# Minibinder variants against Marinobacter mRNA interferase YafO

Target, YafO: MVAVFTSKIIDGAVPEGQLKELVEDFREYKSTGRRPDSFGRDVPYDSDVTLKIIRDEEVQHIHLKEAESDWPIRAMQFQMTSDCHLLYCQGAMNDDHYLLIAILKPNAHDLARDNNVMYQVGKVAERFRSIY

Starting binder: QDDGDAYSEELEALVEANSSLGRALRAVEKSGDADEELKELLKEERQAMVEILEAAAPELGIRKVPQ

The predicted pose of the binder on its target:
Amino acid sequence: MVAVFTSKIIDGAVPEGQLKELVEDFREYKSTGRRPDSFGRDVPYDSDVTLKIIRDEEVQHIHLKEAESDWPIRAMQFQMTSDCHLLYCQGAMNDDHYLLIAILKPNAHDLARDNNVMYQVGKVAERFRSIY
Amino acid sequence: QDDGDAYSEELEALVEANSSLGRALRAVEKSGDADEELKELLKEERQAMVEILEAAAPELGIRKVPQ
Repeated sequence: MVAVFTSKIIDGAVPEGQLKELVEDFREYKSTGRRPDSFGRDVPYDSDVTLKIIRDEEVQHIHLKEAESDWPIRAMQFQMTSDCHLLYCQGAMNDDHYLLIAILKPNAHDLARDNNVMYQVGKVAERFRSIY
Repeated sequence: QDDGDAYSEELEALVEANSSLGRALRAVEKSGDADEELKELLKEERQAMVEILEAAAPELGIRKVPQ
């Protein structure tokens, strides 16, 4: 059974009702493989400039549908891109455990190049993966 | 971070150690020719620290969401 955890970063950034909905969508997505309409591209960070801790802790991100926008008609999931990204990681030893770390917005691509932001993300992922 | 720095340093050291051990376990598993006894030893060492770290999870900023 999929277990979902949240960090203090995302807990402080997302209103409780929206966070609850996000968690339930994420749990269904990982439990069943059914894609919530709001979830788009779901990939790791693997560019030349990705911090080592982000690679080591295998942080991934899901592109979230932005308000009042639609995905392109006939798009495959990996083509569903946005500037609002949900960062998460899977457990190191527990494949059914996931941590929701942060939402990068409104310019997620630029925020992901901020090494101070991404180092904080990496440290949170490291803490989670040291347990699970 | 003034009053709790020593305690936090011990927790952070355990975090780093157990994270590194997890990466070593993943590497051993992917090699395909790893000794099962070595894998079991590494898992036992990691598990010994997990109880401490899991009890400290709220201080580490991690919250489980009820189902």

All structures and outcomes here were predicted, and none was measured.

## V15->K, S19->P, L60->F, G61->W

With V15->K, S19->P, L60->F and G61->W installed, the binder was predicted to be far inferior to the starting design, which remained the template. The variant could not be placed reliably on the target. Binder G61 had made a backbone hydrogen bond with target K8, and binder S19 had bonded to target E57. Tryptophan may have strained the loop, or proline may have disrupted helix 1.

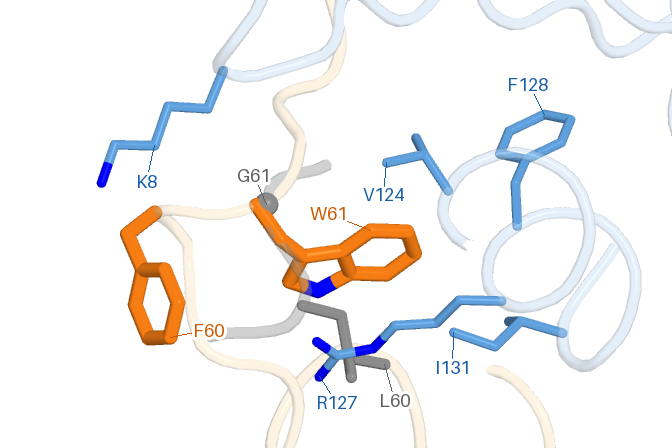
G61->W and L60->F, with old side chains gray, new ones orange, and target residues including K8, R127 and F128 blue. Dashes in these pictures mark polar contacts in a single prediction; a bond that most other predictions lack is treated as absent in the text.

## K43->A, E54->D, G61->F

K43->A, E54->D and G61->F amounted to a large predicted setback. Again, no trustworthy bound arrangement emerged. Binder K43 had lacked a steady contact, while binder E54 had rested against target I131 and Y132. Both rejected variants put an aromatic ring at binder position 61, suggesting that this loop needed glycine's small size or flexibility.

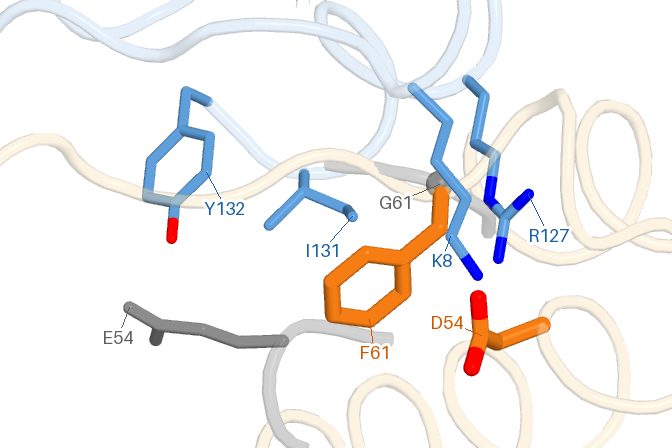
G61->F and E54->D with target K8, R127, I131 and Y132.

## S19->I, R23->K, K64->R

Predicted binding strength with S19->I, R23->K and K64->R was higher than for the template. In helix 1, I19 traded serine's hydrogen bond to target E57 for packing against target E126, plausibly along its carbon stem. Binder K23 gave up contacts with target D56 and E57, and R64 stayed against target F5. These contacts did not clearly explain the gain. The variant became the template.

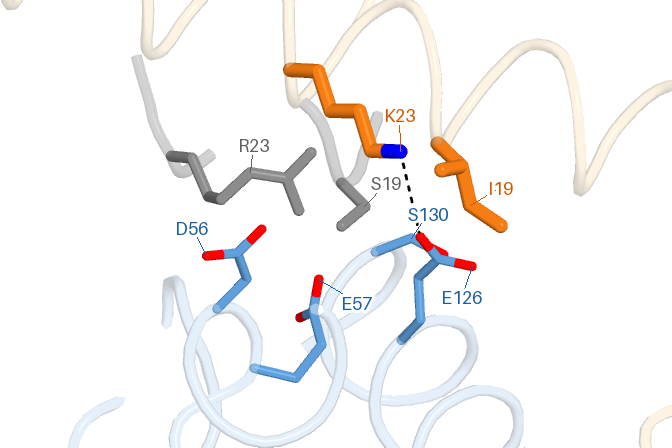
S19->I and R23->K with target D56, E57, E126 and S130.

## I19->S, G22->S, R46->Y, R64->K

For I19->S, G22->S, R46->Y and R64->K, the computed verdict was an impaired binder, so the template stood. Binder S19 regained its bond to target E57, and binder S22 and Y46 both touched target M93. However, tyrosine lacked arginine's hydrogen bond to the target S130 backbone. That loss, or undoing two accepted mutations, may have outweighed the additions.

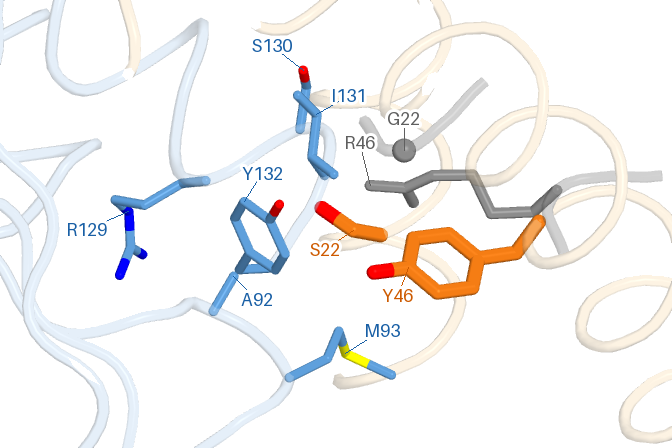
R46->Y and G22->S with target M93, R129 and S130.

## E16->D, E54->D, Q67->N

Carrying E16->D, E54->D and Q67->N, the binder was expected to bind more tightly, and it became the template. Each side chain shortened by one carbon. In helix 2, D54 left target I131 but hydrogen-bonded to target Y132, perhaps because the shorter acid sat at a better distance. Binder D16 had no lasting contact, and N67 still lay against target R27. No mutation could be credited alone.

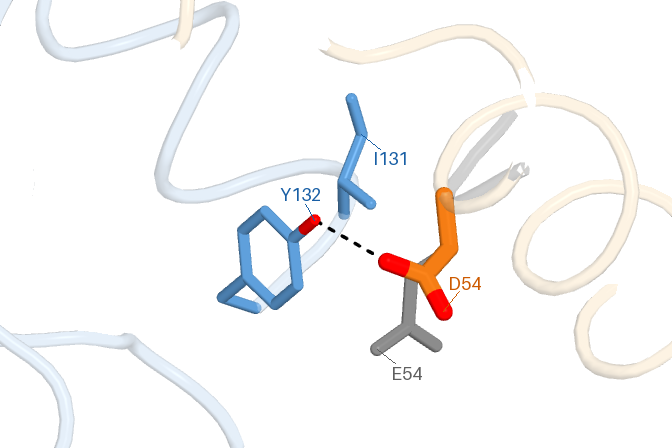
E54->D with target I131 and Y132.

## E12->K, V50->L, L53->M, N67->H

The modelled effect of E12->K, V50->L, L53->M and N67->H was strongly unfavorable, and they were dropped. Reversing the charge at binder position 12 removed a salt bridge to target R127, a plausible cost. Binder L50 and M53 stayed on target I131, with L50 also reaching target M93, and H67 stayed on target R27. The added hydrophobic contact did not rescue the variant.

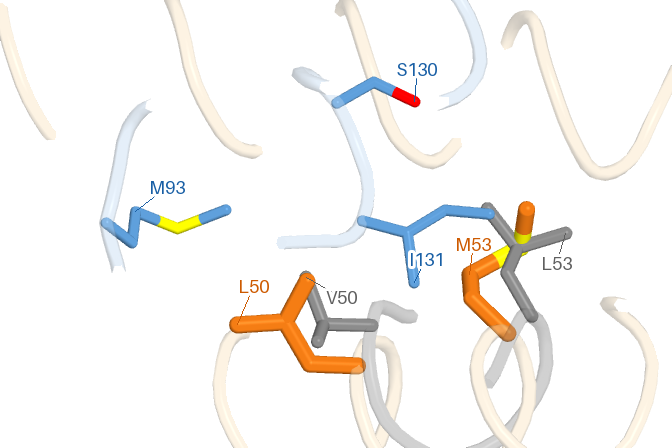
V50->L and L53->M with target M93, S130 and I131.

## V15->A, E37->A, R46->W

With V15->A, E37->A and R46->W in place, the binder was predicted to be inferior and was set aside. Binder W46 reproduced arginine's contacts with target M93 and S130, A15 still met target R127, and binder position 37 remained outside the interface. The cost may have been indirect, since hydrogen bonds from binder N18 to the target S130 side chain and from binder L60 to target R127 disappeared.

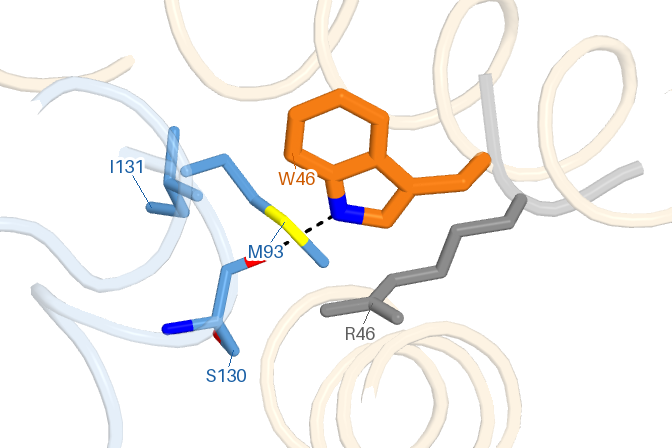
R46->W with target M93, S130 and I131.

## N18->R, D54->N, I62->V

N18->R, D54->N and I62->V added up to a severe predicted setback, leaving the template unchanged. Binder N18 and D54 had hydrogen-bonded to target S130 and Y132, respectively, while I62 had nestled against target F5, R127 and F128. Valine might have underfilled that patch, but the variant's placement was too uncertain to tell.

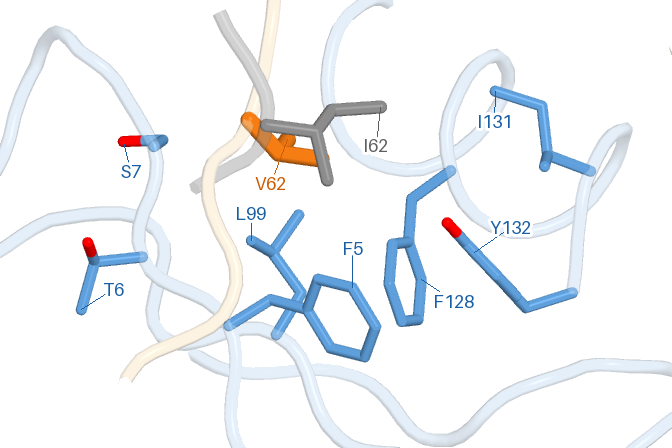
I62->V with target F5, L99 and F128.

## G22->S, R46->W, V50->S, I62->L

Computed binding strength for G22->S, R46->W, V50->S and I62->L exceeded the template's, and all were carried forward. Binder S22 met target S130, W46 added target Y132 to its contacts, and S50 gained a hydrogen bond to the target I131 backbone that valine's side chain could not offer. On the binder strand, L62 exchanged target F5 for target L99. G22->S and R46->W had each appeared in losing variants, so context probably mattered; the smaller S50 may have made room for tryptophan one helical turn away.

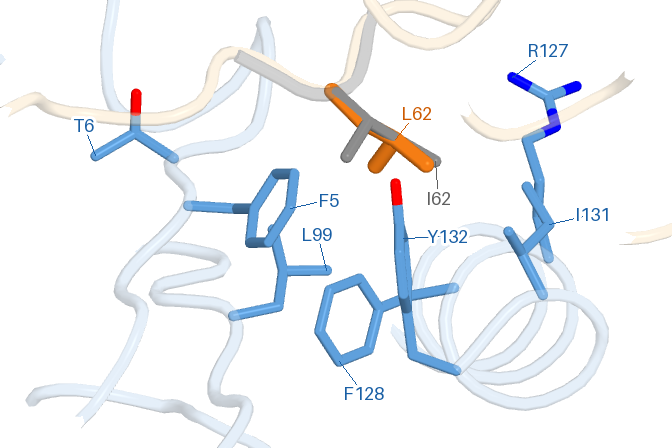
I62->L with target F5, L99, R127 and F128.

## N18->A, L25->K, A57->R

The predicted verdict on N18->A, L25->K and A57->R was a greatly impaired binder, which was discarded. Alanine removed binder N18's hydrogen bond to the target S130 backbone, and K25 brought a charge beside hydrophobic target M93. Either could have hurt. Binder R57 reached target F5, but other contacts vanished, including binder K23's salt bridge to target E57.

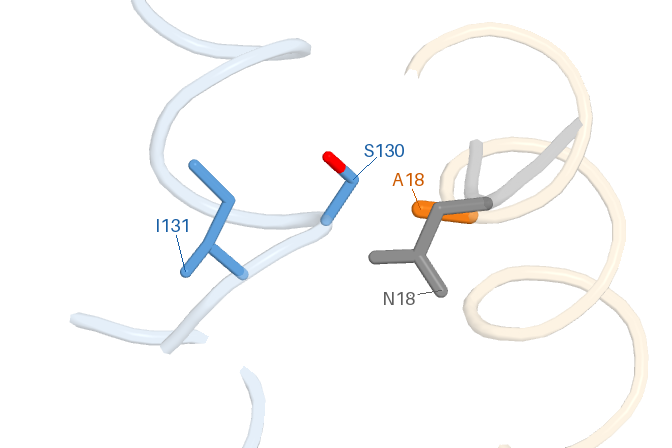
N18->A with target S130 and I131.

## R26->K, W46->T, D54->L

After R26->K, W46->T and D54->L, the binder was expected to bind much more loosely than the template, which was kept. Binder K26 lost the salt bridge to target E57 yet remained near positive target R129. Binder T46, probably too short, lost tryptophan's hold on target M93, S130 and Y132. Binder L54 touched target I131 and Y132 but could not replace aspartate's hydrogen bond.

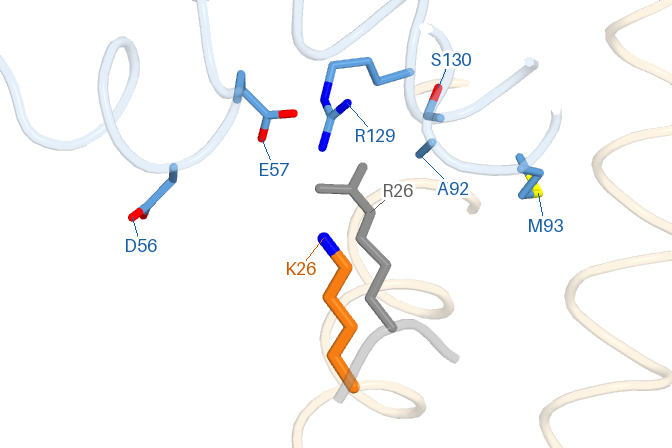
R26->K with target E57, A92 and R129.

## L53->I, R64->A, P66->L

L53->I, R64->A and P66->L had a very unfavorable computed effect and were rejected. Binder I53 and A64 still touched target I131 and F5, respectively. However, L66 lost proline's backbone hydrogen bond to target R27, and binder R63 lost a hydrogen bond to target T6. Proline's rigidity may have helped align the binder's tail.

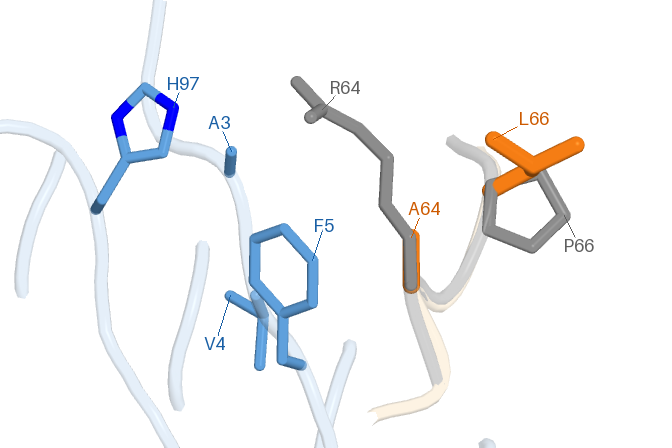
R64->A and P66->L with target A3, V4, F5 and H97.

## I19->V, L53->Y, R63->I

With I19->V, L53->Y and R63->I introduced, the binder was modelled as far inferior, and the template stayed. Binder I63 preserved backbone pairing with target T6 but forfeited arginine's additional hydrogen bond there and its salt bridges to target D11 and E16. A hydrocarbon probably suited this acidic patch poorly. Binder V19 and Y53 kept their predecessors' partners.

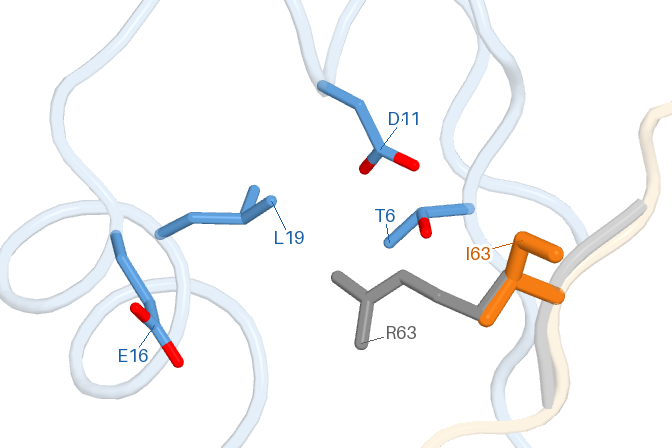
R63->I with target T6, D11 and E16.

## N18->H, S22->T, G61->D, R63->Q

N18->H, S22->T, G61->D and R63->Q were together a predicted setback and were not retained. Binder H18 and T22 both hydrogen-bonded to the target S130 backbone. Binder D61 touched target K8 but lost glycine's backbone bond, and neutral Q63 lost the salt bridges to target D11 and E16. This again suggested roles for glycine and positive charge at these respective positions.

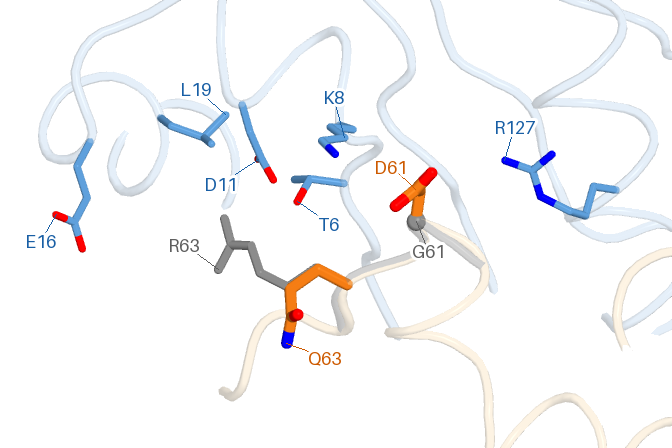
R63->Q and G61->D with target T6, K8, D11 and E16.

## I19->A, S22->R, R64->K, N67->Q

Predicted binding strength with I19->A, S22->R, R64->K and N67->Q fell below that of the template, which was retained. Binder R22 took over binder K23's salt bridge to target E57 but approached positive target R129, while A19 lost packing against target E126. These costs may have outweighed binder Q67's new hydrogen bond to the target V2 backbone. Binder K64 remained against target F5.

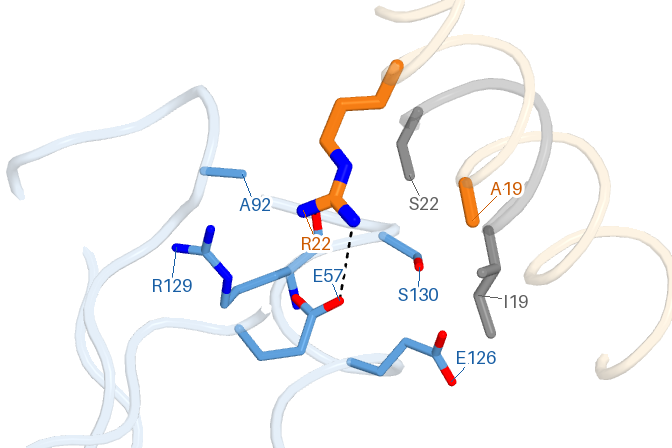
S22->R and I19->A with target E57, E126, R129 and S130.

## L60->T, L62->M, V65->I

For L60->T, L62->M and V65->I, the computed verdict was a severely impaired binder. Binder T60 kept its backbone bond to target R127 but lost leucine's packing there. Binder M62 kept the same partners, and I65 added target T6. Elsewhere, binder K23 lost target E57 and N67 lost target M1. These modest shifts did not fully explain so large a decline.

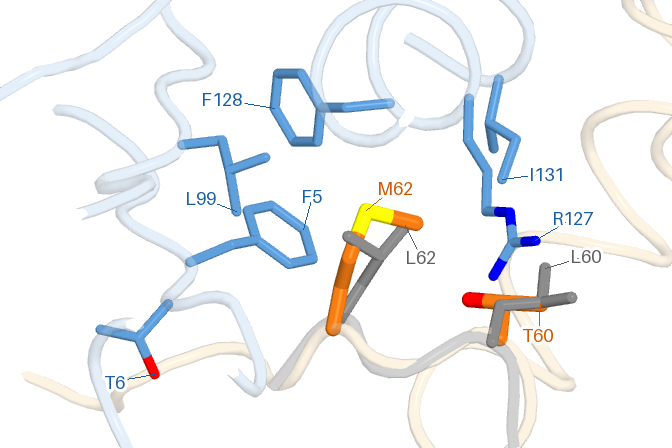
L62->M and L60->T with target L99, R127 and F128.

## Overall best design

The best design came from the G22->S, R46->W, V50->S and I62->L variant, which inherited E16->D, S19->I, R23->K, E54->D, K64->R and Q67->N. It was predicted to bind far better than the start, with a confidently modelled interface.

Final binder: QDDGDAYSEELEALVDANISLSKALRAVEKSGDADEELKELLKEEWQAMSEILDAAAPELGLRRVPN

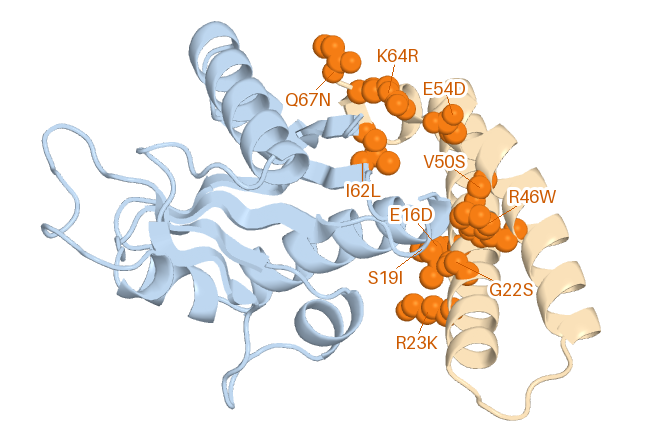
The whole final complex, with the target pale blue, the binder pale orange and side chains differing from the start as orange spheres.

## What the predictions favored against YafO

Mutations always came in groups, so preferences at single positions were inferences.

Around the target's C-terminal end, the predictions favored hydrogen-bonding side chains at binder positions 18, 50 and 54 (N, S and D), with hydrophobic packing from binder I19, L53 and L60. Binder L25 and W46 covered target M93, although tryptophan won only alongside binder S22, S50 and L62. Basic binder K23 and R26 paired with target E57.

Along the target's N-terminal segment, they favored backbone pairing through binder G61, R63 and V65. Supporting this were leucine at binder position 62 against target L99 and F128, a positive side chain at 63 for target D11 and E16, and binder R64 and P66.

The predictions argued against replacing binder G61 or P66, neutralizing binder R63, shrinking binder W46, reversing binder E12's charge, or placing lysine at binder position 25. Added contacts often failed to compensate when established hydrogen bonds or salt bridges were lost.